The site considered here on glycine cleavage system H protein poses a mixed chemical problem. Valine and phenylalanine side chains lie exposed among aspartates and polar loops, so a binder must cover nonpolar surface while accommodating charged groups that are costly to remove from water.

Target sequence: MIPEDLKYTREHEWLRMEDDLAVVGITDYAQRELGDVVFVDLPAVGSTVQQGEIFGSIDSVKTASDLYSPISGEVVEINSALADDPALVNTDPYGKGWMIKVRPRDESELDNLLTPQEYREYVREE

Starting design, a helical minibinder of 66 residues: SKSFRQVFAEQFLASKDEEEFLARMDRIFAEQGVSPERRERFLKKLEKKYRRDLRRGGPFARAVLQ

The two are predicted to dock like this:
């Protein structure tokens, strides 16, 4: 499942613009490859991230991965529900499994991200 | 299967203290095939979460405190 209204990274993060904020999570492909998620470590609200910089980490029973920000800016919100219910990343990766909201410093960085078609070709889901 | 939230809650309520809780969770992860190195990492994260949840009166802390 690759929603058509999102942008993507090669590290399997997605970005949805909601008003002036970029909402970030990991794709359905990524959560399937990880398996059962047990920990999600997210940055502090008020911190800054850079496009391509690690913003956090995710652990599953099977493996671990770093989380890379698709956009530069200030972290204005984190999904605190993931501290208690990390399985939301598995069950609803594009909705309740969201991770951070970033106020973009430079929206032109969106041009560096993959479109849904480019991401689909990259992961070869067809 | 049970979610991590459900497993955490069950072991939190079943344990008399942090040491017992961590030992129970370590065994569960070992049974799931998690390597010793990764279990050590998980236990450090669980220790932090346990202490936070105990201070906050997390959803299941009431039974432990009574």
């Amino acid at each position: 499942m690759i929603p058509e209204d999102l942008k993507y990274t090669r590290e399997h993060e997605w970005l949805r613009m909601e008003d002036d904020l970029a909402v970030v999570g990991i794709t359905d492909y990524a959560q399937r490859e990880l398996g059962d998620v047990v920990f999600v470590d997210l940055p502090a609200v008020g911190s800054t991230v850079q496009q391509g910089e690690i913003f956090g980490s995710i652990d599953s029973v099977k493996t671990a991965s770093d989380l890379y920000s698709p956009i530069s800016g200030e972290v204005v919100e984190i999904n605190s529900a993931l501290a208690d219910d990390p399985a939301l990343v598995n069950t609803d990766p594009y909705g309740k499994g969201w991770m951070i909201k970033v106020r973009p410093r430079d929206e032109s960085e969106l041009d560096n991200l993959l479109t849904p078609q480019e991401y689909r070709e990259y992961v070869r889901e067809e | 299967s049970k979610s991590f939230r459900q497993v955490f809650a069950e072991q939190f309520l079943a344990s008399k203290d942090e040491e017992e809780f961590l030992a129970r969770m370590d065994r569960i992860f070992a049974e799931q095939g998690v390597s010793p190195e990764r279990r050590e990492r998980f236990l450090k994260k669980l220790e932090k979460k346990y202490r936070r949840d105990l201070r906050r009166g997390g959803p299941f802390a009431r039974a432990v405190l009574q």

All structures and outcomes here are computed, so each verdict reflects a predicted interface and not a measured affinity. Each round alters the working design, the best so far, and is compared with it.

## Round 1: Arg41Glu + Lys49Asn

Arg41Glu + Lys49Asn, both in binder helix 3, is predicted to be very harmful. Arg41 forms a salt bridge with target Asp59, while Lys49 pairs with target Asp84 and hydrogen-bonds to the backbone of target Ala83. The variant cannot be placed reliably. Removing positive charges and setting an acid beside an aspartate is a plausible cause, though the individual effects are unresolved.

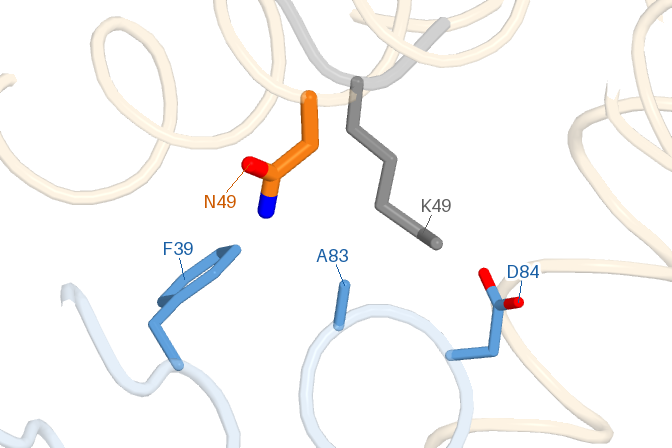
Lys49Asn near target Phe39, Ala83 and Asp84, with the old side chain gray, the new one orange and target residues blue. Only one of the repeated predictions is pictured each time, with dashes for its possible hydrogen bonds; the discussion ignores those that don't recur across predictions.

## Round 2: Arg38Glu + Arg52Trp

The calculation strongly disfavors Arg38Glu + Arg52Trp, also in helix 3. Arg38 hydrogen-bonds to the target backbone at Ser60, Val61 and Thr63, and Arg52 pairs with target Asp84. No dependable binding mode emerges afterward. Glutamate cannot donate those hydrogen bonds and tryptophan has no charge, so either change could be responsible.

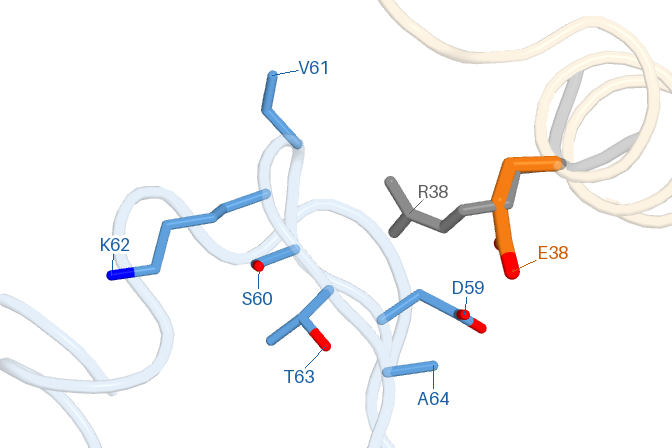
Arg38Glu, overlaid on the earlier pose, beside target Ser60, Val61 and Thr63.

## Round 3: Arg38Leu

Predicted affinity increases with Arg38Leu, which enters the working design. Leucine gives up arginine's backbone hydrogen bonds and rests against Lys62 and Thr63 in the target loop. Binder Arg41 gains close contact with target Asp59 and Ala64, and binder Phe42 reaches target Val61 as binder Gln32 leaves it. A nonpolar side chain may suit the carbon-rich parts of this loop because it covers them without the cost of dehydrating a charge.

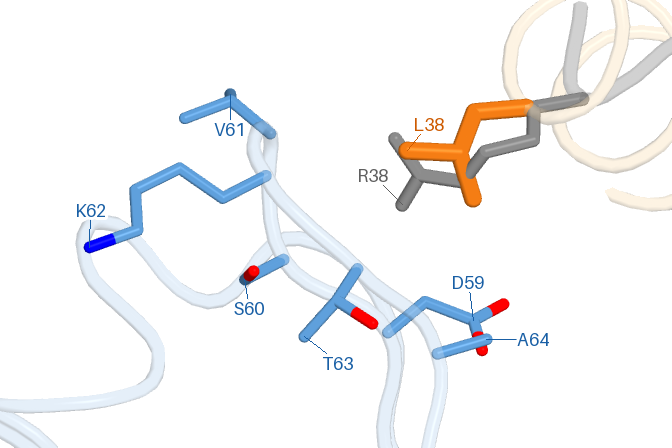
Arg38Leu beside target Val61, Lys62 and Thr63.

## Round 4: Phe4Arg

Phe4Arg, in helix 1, is predicted to be harmless but offers no advantage, so Phe4 stays. The ring lies against target Val38 and Phe39, whereas arginine touches target Val38 and Pro86. Binder Arg5 and Phe29 gain contact with target Asp84 and Val38, respectively, while binder Lys45 fits less closely against target Asp59. These shifts may offset one another.

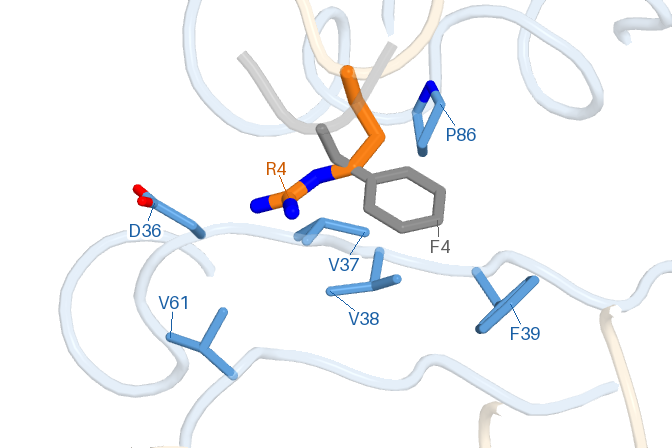
Phe4Arg near target Val38, Phe39 and Pro86.

## Round 5: Arg5Lys + Lys45His

Arg5Lys + Lys45His brings a large predicted loss. Arg5, in helix 1, pairs with target Asp85. Lys45, in helix 3, lies across target Phe39 and bridges target Asp41 and Asp59. The variant's placement is uncertain. Histidine, shorter and mostly neutral, seems poorly suited to linking those acids, but this round does not isolate it.

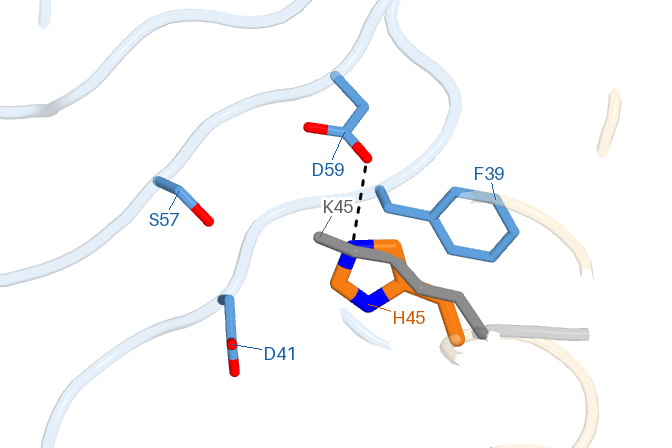
Lys45His near target Phe39, Asp41 and Asp59.

## Round 6: Leu38Ser

Leu38Ser comes out far behind in the prediction. Leucine covers part of target Lys62 and Thr63, and with serine the binder has no well-defined position. A small polar side chain probably lacks both the reach and the nonpolar surface to lie against this loop.

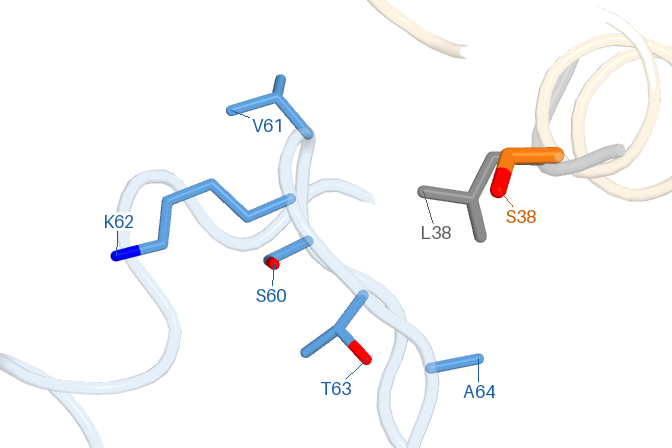
Leu38Ser, overlaid on the earlier pose, beside target Lys62 and Thr63.

## Round 7: Lys45Val

With Lys45Val, predicted affinity decreases sharply. Lysine offers a hydrocarbon stem to target Phe39 and a charged tip to target Asp41 and Asp59; valine yields no trustworthy complex. This single change shows that the prediction depends on Lys45, probably because a short nonpolar side chain cannot serve the ring and the acids together.

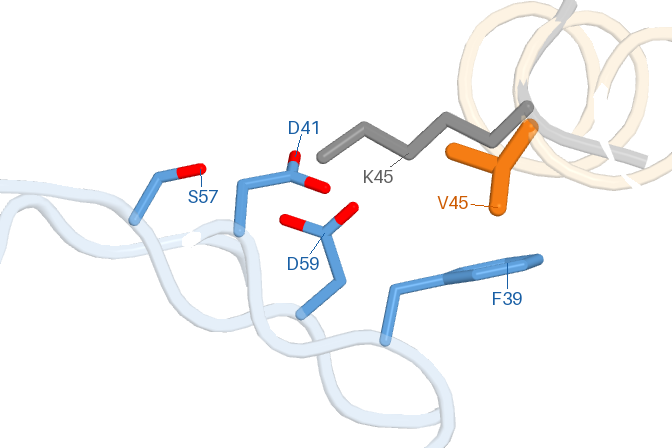
Lys45Val, overlaid on the earlier pose, near target Phe39, Asp41 and Asp59.

## Round 8: Arg5Lys + Leu38Gln

Arg5Lys + Leu38Gln is heavily disfavored by the calculation. Lys5 preserves the salt bridge with target Asp85. Gln38 still touches target Thr63 and adds hydrogen bonds to the target backbone at Ser60 and Thr63, but loses leucine's contact with target Lys62. The contacts point tentatively to position 38, where new hydrogen bonds may not repay the cost of taking an amide out of water.

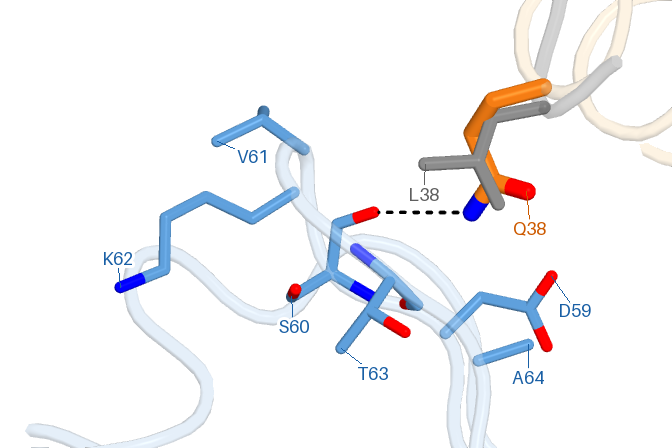
Leu38Gln beside target Ser60, Lys62 and Thr63.

## Round 9: Arg5Lys + Leu46Ala

Arg5Lys + Leu46Ala gives a predicted gain, and both changes are carried forward. Lys5 pairs with target Asp85 as arginine does. In helix 3, Ala46 only grazes target Phe39, which leucine contacts fully. Binder Phe8 now meets target Val38 and Phe39, binder Phe4 shifts from target Phe39 to Val61, and binder Leu38 loses target Lys62. The smaller alanine may let helix 1 settle differently over the nonpolar patch, although neither change is tested alone.

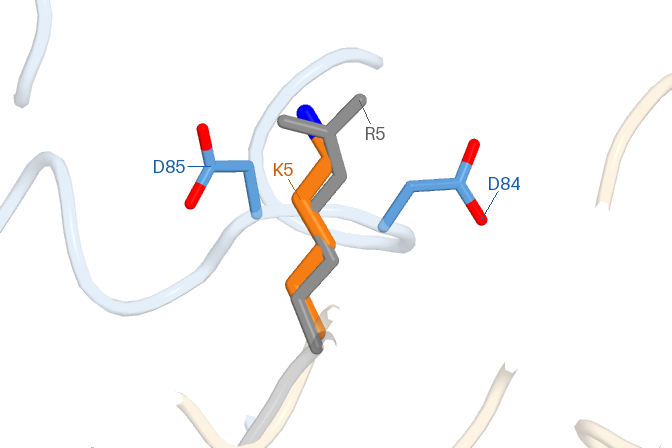
Arg5Lys beside target Asp84 and Asp85.

## Round 10: Leu38Ala

A large predicted loss follows from Leu38Ala. Leucine leans on target Thr63, whereas alanine makes no consistent contact with the target. Binder Arg41 also loses target Ala64, although binder Gln32 regains target Val61. Nonpolar character alone appears insufficient when the side chain cannot span the gap.

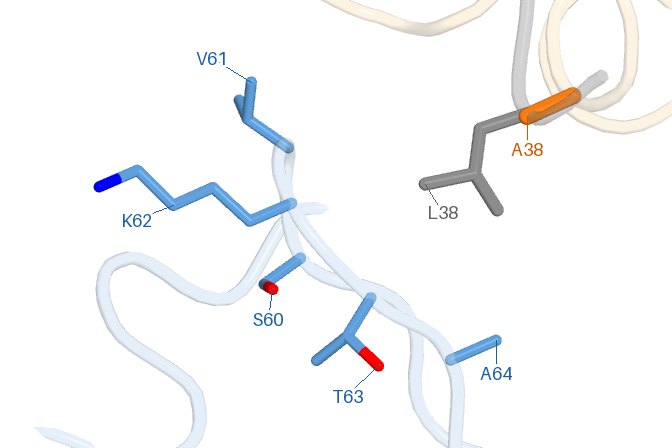
Leu38Ala near target Val61, Thr63 and Ala64.

## Round 11: Phe8Leu

Phe8Leu, in helix 1, is predicted to be severely harmful. In the working design the ring covers Val38 and Phe39 on a target strand, and with leucine the model finds no convincing arrangement. Leucine is also hydrophobic, so the ring's greater reach or flat face probably matters here.

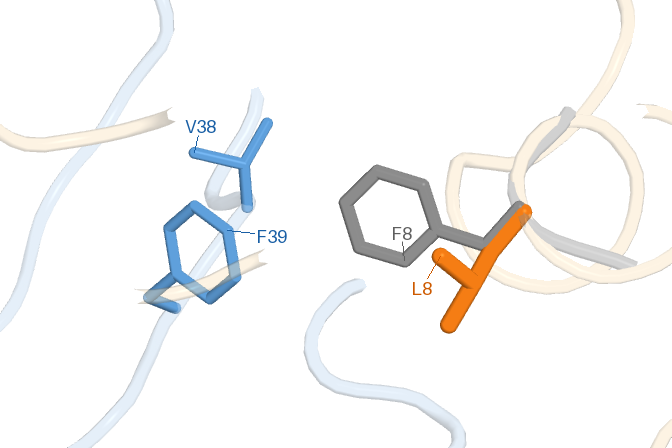
Phe8Leu beside target Val38 and Phe39.

## Round 12: Lys45Asn + Arg52Ile

The prediction puts Lys45Asn + Arg52Ile far behind. Lys45 now hydrogen-bonds to target Ser57 in addition to engaging target Phe39, Asp41 and Asp59, while Arg52 only brushes target Ala83. The new contacts cannot be assigned reliably. Losing lysine's length and charge would be consistent with round 7, though Ile52 may contribute.

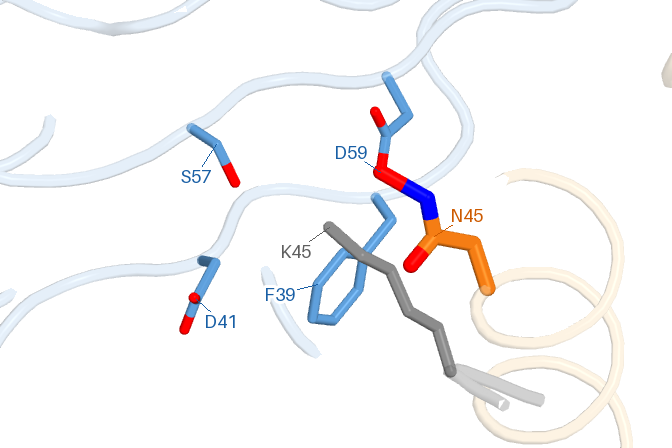
Lys45Asn near target Phe39, Asp41, Ser57 and Asp59.

## Round 13: Lys5Arg + Phe42Gln

Predicted affinity decreases greatly with Lys5Arg + Phe42Gln. Lys5 pairs with target Asp85, and Phe42, in helix 3, spreads over target Val38, Phe39, Asp59, Ser60 and Val61. The variant has no credible docked position. Since arginine at position 5 makes the same salt bridge in earlier designs, a polar amide on the nonpolar patch is the likelier, though unproven, cause.

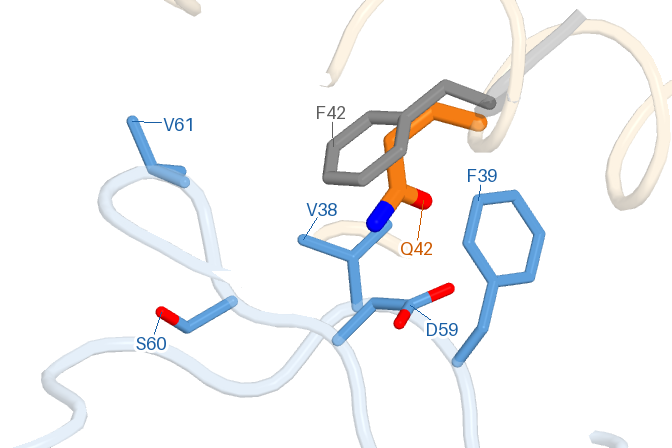
Phe42Gln, overlaid on the earlier pose, near target Val38, Phe39 and Val61.

## Round 14: Phe8Ile + Arg41Leu

Phe8Ile + Arg41Leu is strongly disfavored by the calculation. It removes the ring over target Val38 and Phe39, along with an arginine that pairs with target Asp59, hydrogen-bonds to target Ser57 and touches target Ala64. The resulting complex is too uncertain to interpret. Round 11 suggests that losing the ring could suffice, leaving the cost of Leu41 unknown.

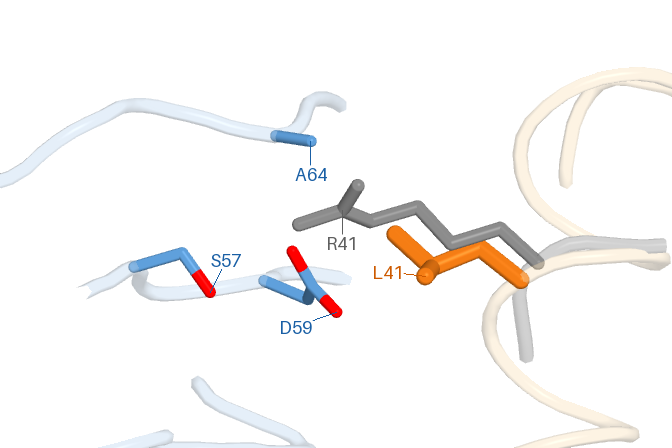
Arg41Leu, overlaid on the earlier pose, near target Ser57, Asp59 and Ala64.

## Round 15: Leu38Val

Leu38Val produces a steep predicted loss. Leucine reaches target Thr63, while the valine variant cannot be positioned with confidence. Valine is one carbon shorter and branches next to the backbone, so it may fall short of the loop and also suit helix 3 less well.

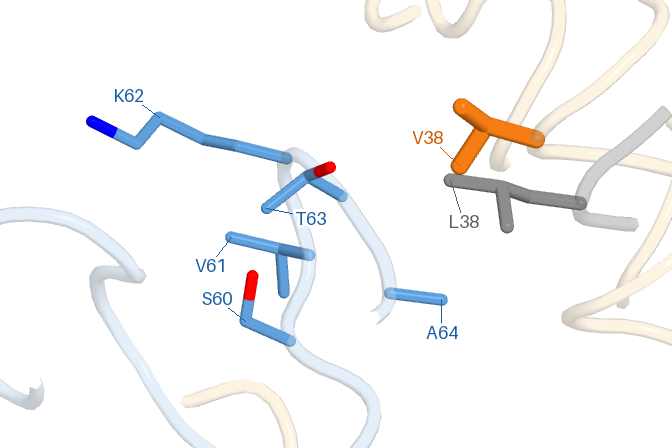
Leu38Val beside target Lys62 and Thr63.

## Round 16: Phe42Leu

Phe42Leu is predicted to be helpful and joins the working design. Leucine keeps the ring's contacts with target Phe39 and Asp59 but gives up target Val38, Ser60 and Val61. Binder Phe29, Leu38 and Lys49 gain contact with target Val38, Lys62 and Phe39, respectively, while binder Arg41 loses its hydrogen bond to target Ser57. A smaller side chain that remains nonpolar may allow its neighbors to approach more closely.

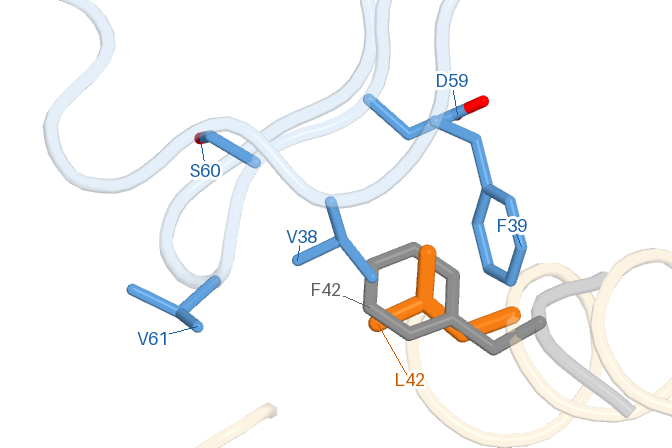
Phe42Leu near target Val38, Phe39, Asp59 and Val61.

## Round 17: Lys49Glu

With Lys49Glu, the design comes out far behind in the prediction. Glutamate retains lysine's contact with target Phe39 but loses the salt bridge to target Asp84. Binder Lys5 also loses its contact with target Asp84 and its salt bridge to target Asp85, and binder Phe4 moves from target Val61 to Phe39. Charge repulsion probably disturbs this acidic edge of the interface.

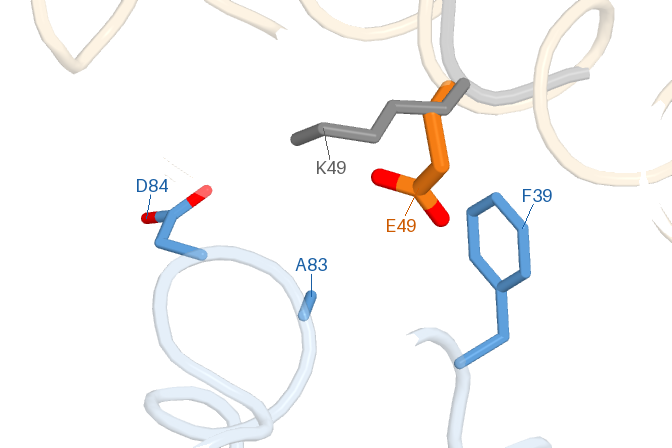
Lys49Glu near target Phe39, Ala83 and Asp84.

## The resulting design

The best design overall carries Arg5Lys + Arg38Leu + Phe42Leu + Leu46Ala, from rounds 3, 9 and 16. It comes out far ahead of the start in the prediction, and its interface is modelled with confidence.

Final sequence: SKSFKQVFAEQFLASKDEEEFLARMDRIFAEQGVSPELRERLLKKAEKKYRRDLRRGGPFARAVLQ

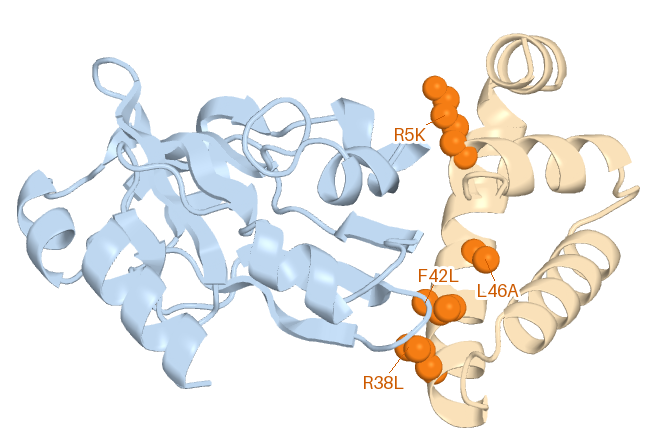
The final complex, with the target pale blue, the binder pale orange and side chains that differ from the start shown as orange spheres.

The predictions favor a fitted nonpolar center bordered by positive charge. Over target Val38 and Phe39, they favor an aromatic ring at binder position 8 and leucine at 42, with alanine at 46 supported only in combination with Lys5. Binder position 4 is more permissive, accepting arginine where tested. Against target Lys62 and Thr63, leucine is the best residue tried at binder position 38, apparently for its nonpolar reach.

Among the charged positions, the clearest support is for binder Lys45, between target Asp41 and Asp59, and binder Lys49, beside target Asp84. Binder Arg41, Arg52 and Lys5 pair with target Asp59, Asp84 and Asp85, respectively, although none is changed alone. The predictions argue against acids facing these aspartates, against short neutral residues at binder position 45, against small or polar replacements for Leu38, and against trading the Phe8 ring for an aliphatic side chain.